# Fitting a nanobody to ribosomal protein uS19

The target is small ribosomal subunit protein uS19 from Nanoarchaeum equitans: MIFSTMAKEFRYKGYTLQELEQMSLEELAKIMPARQRRTLLRRLKFGWSDQQKKLFKKILLAKEGKYKKPIKTHARNTIILPFMVGVTVHVYNGKEYVPVQIKPEMIGHYLGEFSFTTKRPKHSAPGIGATRSSAHVSKK

The starting binder is a nanobody: EVQLVESGGGLVQPGRSLTLSCAASGFTISNRVMGWYRQAPGKQRELVAAIFDGVTRYADSVKGRFTISRDNAKNSIYLQMNSLRPEDTALYYCAAFGAGRGPDYWGQGTQVTVSS

Modelled complex:
């Protein structure tokens, strides 16, 4: 294994990204933690917020390469879904927009978990910043 | 096996309407960005409309005339095309987006011809 650290394959609850992309949103919700499951099922039944709809429209354009501006949003309570992976979203933290490059290990987390507030206490609070997704993500 | 099968194309007069359908198999569309592309003779394929779970985006040339929709129970998307113009004449493709840029699955296309 000379030129390979053991290649880390992202898995969420045992599923690869490709497998997650082939699930329905209902199936995906069922493997998420209970809070995210309930929230996602509610969004699927009753619809997305206006802020979330605006965010998704920009993501759709970015996936085709038609959105050249930074994607900016206040929709911190958005659960990260597989279709968002690979997109950078600038998430408002109360003062400014923080760039968040969406990675596979962020799936199932809230978008705002990765946009830190600008006012930090003297001791850094244990935060949800660059925190791992669920424990099932193989951290080296 | 992933398949996208379009239907509903045909010859129509200008100003009329047409509905295209796309049935997906081998995957569930609800977790995917789905779209309609078109390619006129001698032109590049262009995005017409995209949808993710009720959230839609349209090309400027079709905004207000075309409506994309989905039916998760039938694992299908649709394109309602109103006020058709000769310049809408094209081969229309259903597409599914993956994590990368652009679609990773395509249908074979259905022809729409708008002519007197």
């Amino acid at each position: 294994m000379i030129f390979s650290t053991m290649a880390k394959e992202f898995r969420y609850k045992g599923y690869t990204l490709q497998e997650l992309e082939q699930m329905s949103l209902e199936e995906l919700a069922k493997i998420m933690p209970a809070r995210q499951r309930r929230t996602l099922l509610r969004r699927l039944k009753f619809g997305w917020s206006d802020q979330q709809k605006k965010l998704f429209k920009k993501i759709l354009l970015a996936k085709e390469g038609k959105y050249k501006k930074p994607i900016k949003t206040h929709a911190r309570n958005t659960i990260i879904l597989p279709f968002m992976v690979g997109v950078t979203v600038h998430v408002y933290n109360g003062k400014e927009y923080v760039p968040v490059q969406i990675k596979p290990e962020m799936i199932g987390h809230y978008l705002g978990e990765f946009s830190f507030t600008t006012k930090r206490p003297k001791h850094s609070a244990p935060g949800i910043g660059a925190t791992r997704s669920s424990a099932h993500v193989s951290k080296k | 096996e992933v398949q996208l099968v379009e239907s509903g194309g045909g010859l129509v007069q200008p100003g009329r309407s047409l509905t295209l359908s796309c049935a997906a198999s081998g995957f569930t569309i609800s977790n995917r960005v789905m779209g309609w592309y078109r390619q006129a003779p001698g032109k590049q394929r262009e995005l017409v409309a995209a949808i993710f779970d009720g959230v839609t985006r349209y090309a400027d040339s079709v905004k207000g005339r075309f409506t994309i929709s989905r039916d998760n129970a039938k694992n299908s998307i649709y394109l309602q095309m109103n006020s058709l113009r000769p310049e809408d004449t094209a081969l229309y493709y259903c597409a599914a987006f993956g994590a990368g840029r652009g679609p990773d699955y395509w249908g074979q296309g259905t022809q729409v011809t708008v002519s007197s």

The site is largely helical. The binder's CDR1 loop follows target residues L20 to L25, CDR2 covers a hydrophobic patch around target F56, L81 and F83, and CDR3 gathers around target K63. Numbering runs sequentially along each chain, without an antibody scheme.

All structures and binding effects here are computed, and none is measured. Each mutant is built on the best design so far, the working design, and compared with it.

## CDR2 and the hydrophobic patch

What does R57Y do, trading a charged CDR2 side chain for an aromatic one? The mutant is expected to bind about as well as the start and is not kept. Both residues rest against target L61. Binder Y37 gains a hydrogen bond to target E64, while binder V55 and F97 lose packing, so the changes may cancel.

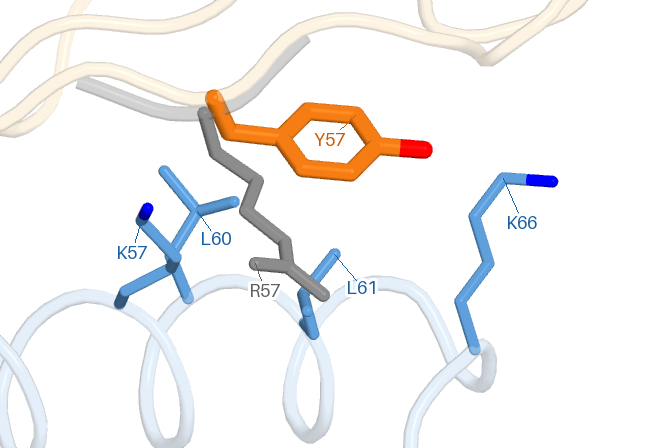
R57Y near target K57, L60, L61 and K66, with the old side chain gray, the new one orange and target residues blue. These views use one predicted model apiece and draw its polar contacts as dashes; the description keeps to bonds found in a majority of the models.

How does F52V, a smaller hydrophobic residue in CDR2, fare? It is expected to be a far weaker binder, so F52 stays. The phenylalanine touches target L25, F56, L81 and F83, whereas the mutant cannot be placed reliably. Valine is probably too short to fill that space.

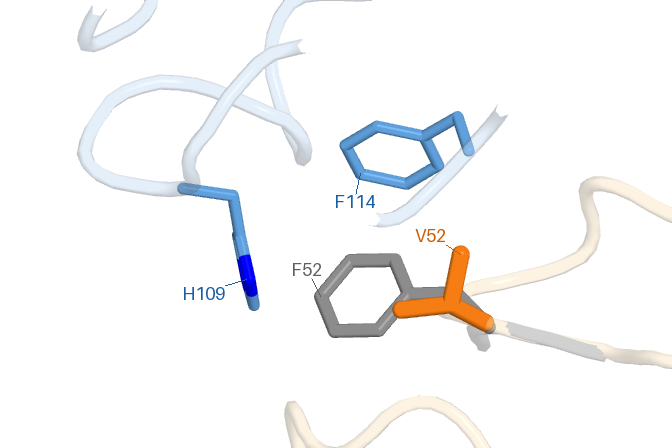
F52V, with the old binder laid onto the new pose, near target H109 and F114.

What if position 57 takes a branched hydrocarbon, through R57I? A stronger binder is expected, and this becomes the working design. Arginine meets only target L61, but isoleucine lies against target K57, L60 and L61. The bond from binder Y37 to target E64 appears too, but it also accompanies R57Y, so the broader fit along the helix is the likelier explanation.

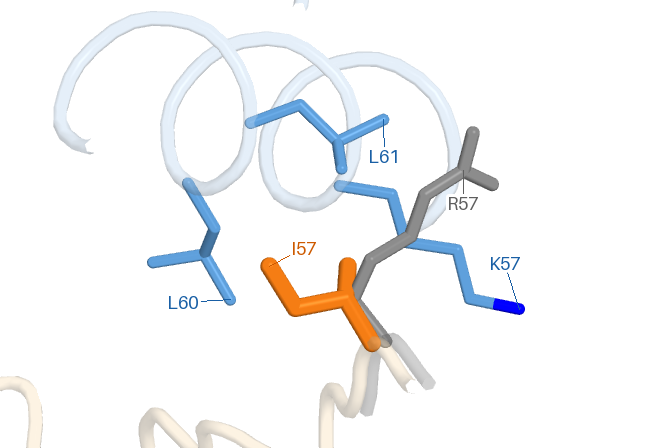
R57I beside target K57, L60 and L61.

## CDR1 and the edge of the patch

Does proline suit CDR1, as in T28P? This mutant is expected to be a slightly stronger binder and is carried forward. Threonine touches only target S24, while proline also reaches Q22 and M23, a wider footprint that may explain the small gain.

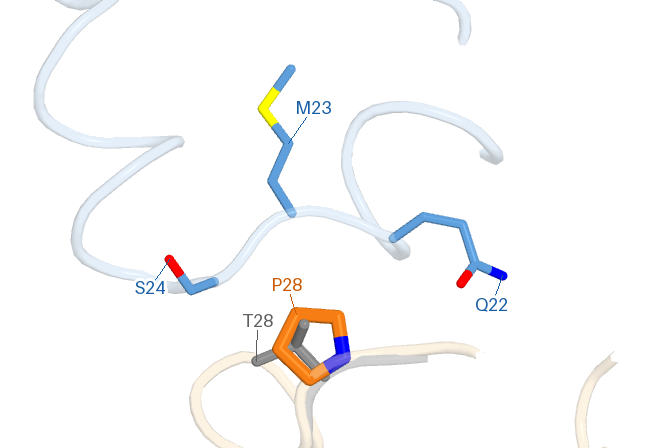
T28P beside target Q22, M23 and S24.

What comes of enlarging a CDR2 residue with V55W? The expected result is a far weaker binder, and valine remains. It sits against target K53, F56 and K57, but with tryptophan no dependable binding arrangement emerges. The double ring may be too bulky so close to the helix.

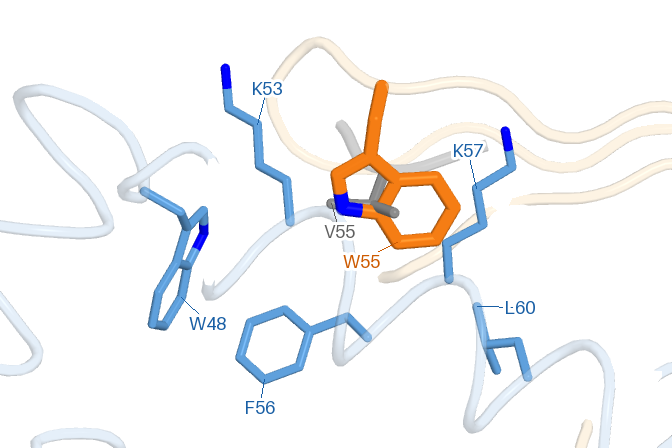
V55W with target W48, K53, F56, K57 and L60.

And trimming CDR1 with R32A? That is expected to give a weaker binder, so it is dropped. Arginine donates a hydrogen bond to the backbone of target E21, while alanine makes no consistent contact. New contacts elsewhere, including binder F27 against target Q22, apparently do not compensate.

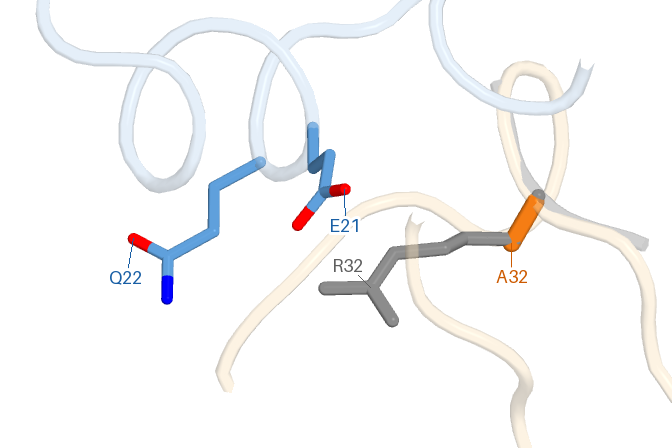
R32A near target E21 and Q22.

## CDR3 around target K63

What does adding a hydroxyl through A99S change? Predicted binding is about the same, and alanine is retained. Both residues bond through their backbone to target E21. Serine gives up contact with target L17 and a backbone hydrogen bond to K63 but picks up V85, plausibly an even exchange.

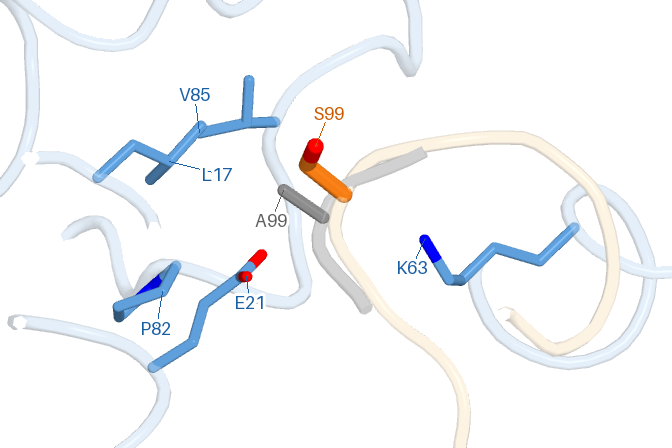
A99S among target L17, E21, K63, P82 and V85.

What happens when G102T gives a CDR3 glycine a side chain? The mutant is expected to be neither stronger nor weaker as a binder, leaving the working design unchanged. Glycine only grazes target K63 and E64 at this stage, and threonine finds no lasting partner, so little seems to depend on this side chain.

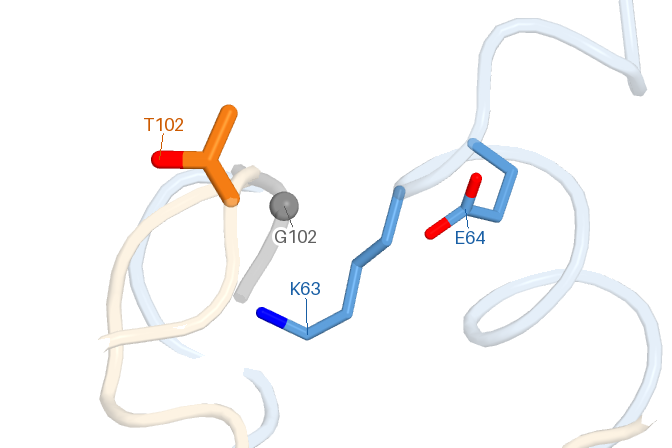
G102T near target K63 and E64.

## The helix face and the M23 loop

How does I57F compare with the isoleucine now in CDR2? Phenylalanine is expected to make a weaker binder and is rejected. It keeps target L60 and L61 but loses target K57. Of the residues tried here, only isoleucine reaches that lysine, suggesting that shape matters beyond hydrophobicity alone.

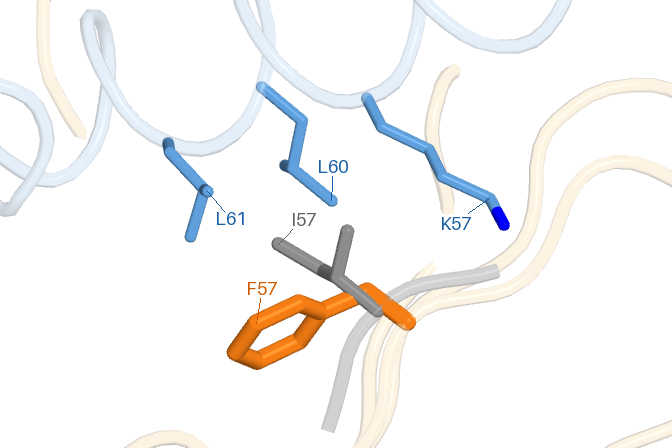
I57F beside target K57, L60 and L61.

What about an aromatic ring in CDR1, with S30Y? A far weaker binder is expected, so serine stays. Its short hydroxyl bonds to the backbone of target L25, whereas tyrosine leans on target M23 and S24. Binder P28 loses contact with those same residues, so the ring probably displaces a neighbor as well as sacrificing the bond.

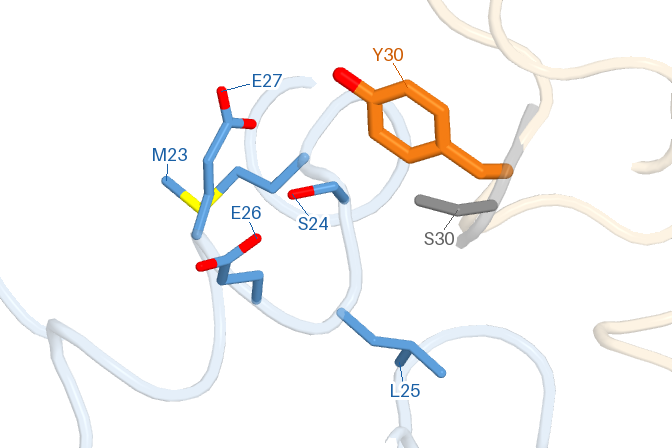
S30Y alongside target residues M23 to E27.

Where does P28H, replacing the new proline, lead? It is expected to be a slightly stronger binder and becomes the working design. Histidine keeps the packing against target M23 and S24, and its backbone forms a hydrogen bond with that of target Q22. Proline has a constrained backbone with no amide hydrogen, which may explain the difference.

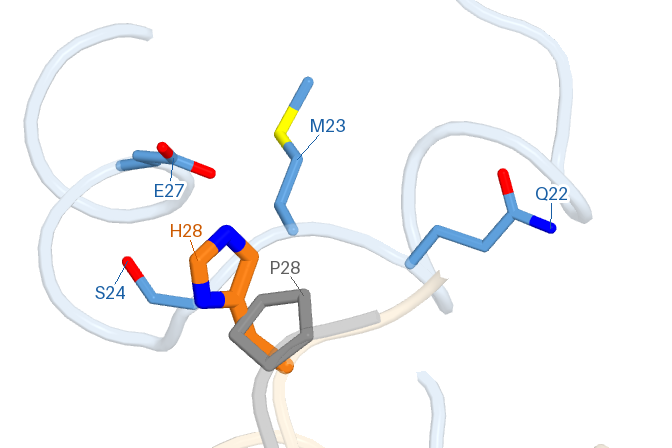
P28H with target Q22, M23, S24 and E27.

## Packing around target L60, F83 and V85

How does histidine do in CDR2, as F52H? This mutant is expected to be a far weaker binder and is discarded. Phenylalanine now spans target F56, L60, L81 and F83, but the smaller, more polar ring retains only F83. Together with F52V, this suggests that the patch needs a large nonpolar side chain.

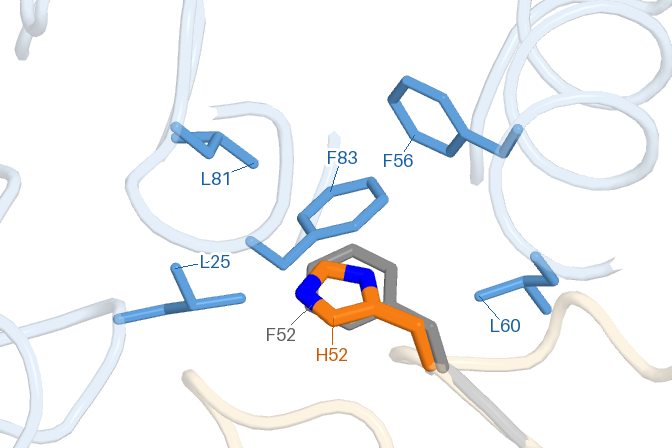
F52H among target L25, F56, L60, L81 and F83.

What follows when A99G removes a methyl group from CDR3? The binder is expected to be weaker, so alanine remains. The backbone bond to target E21 survives, but the contact that alanine now makes with target V85 disappears. Serine also reaches V85 and is tolerated, so a small side chain seems useful, and glycine may additionally loosen the loop.

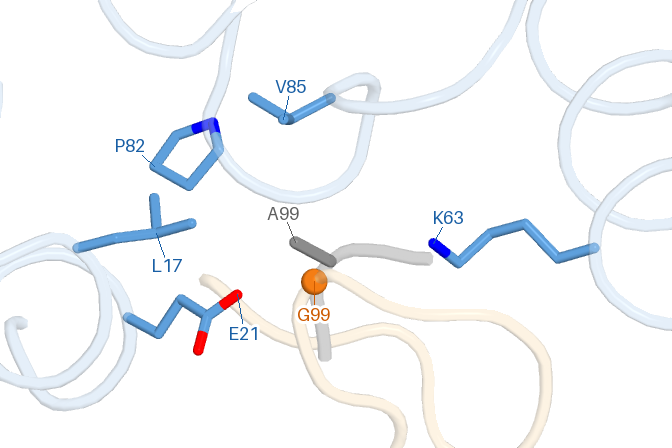
A99G among target L17, E21, K63, P82 and V85.

And what does A50V do at the base of CDR2? It is expected to yield a weaker binder and is not adopted. Alanine just brushes target L60, while valine packs against it, and binder L47 loses contact with target E64. Crowding is possible, but the contacts do not clearly explain the result.

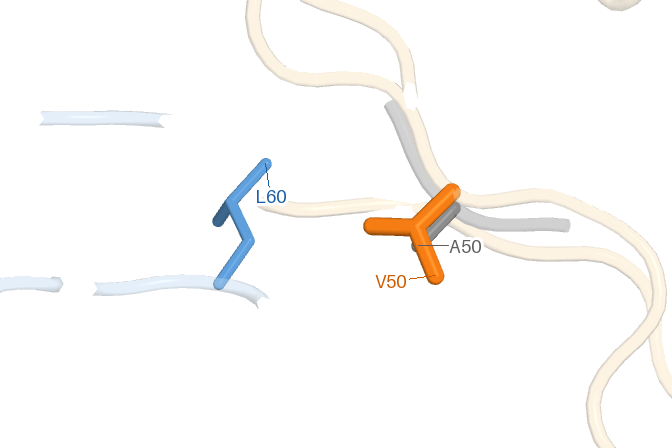
A50V beside target L60.

## The whole interface

The best design carries P28H/R57I and is expected to be a far stronger binder than the start, with a confidently modelled interface.

Its sequence is: EVQLVESGGGLVQPGRSLTLSCAASGFHISNRVMGWYRQAPGKQRELVAAIFDGVTIYADSVKGRFTISRDNAKNSIYLQMNSLRPEDTALYYCAAFGAGRGPDYWGQGTQVTVSS

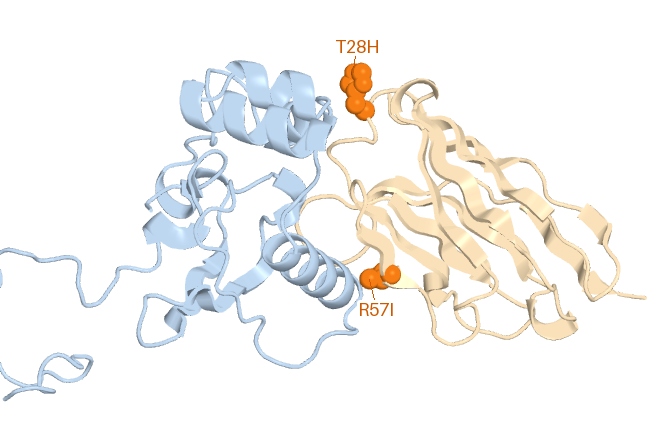
The final complex, with the target pale blue, the binder pale orange and the P28H/R57I side chains as orange spheres.

Against the target's hydrophobic patch and adjoining helix, the predictions favor closely fitted nonpolar residues in CDR2: phenylalanine at 52, compact valine at 55 and branched isoleucine at 57. Along the target backbone from L20 to L25, they favor hydrogen bonding from CDR1, through S30, R32 and the backbone of H28. Binder N31 also bonds there, though no substitution tests it. In CDR3, position 99 suits alanine or serine, while 102 accepts glycine or threonine.

The same predictions argue against a smaller or more polar residue at binder position 52, bulky rings at 30 or 55, phenylalanine at 57, valine at 50, and cutting back the side chains at 32 or 99.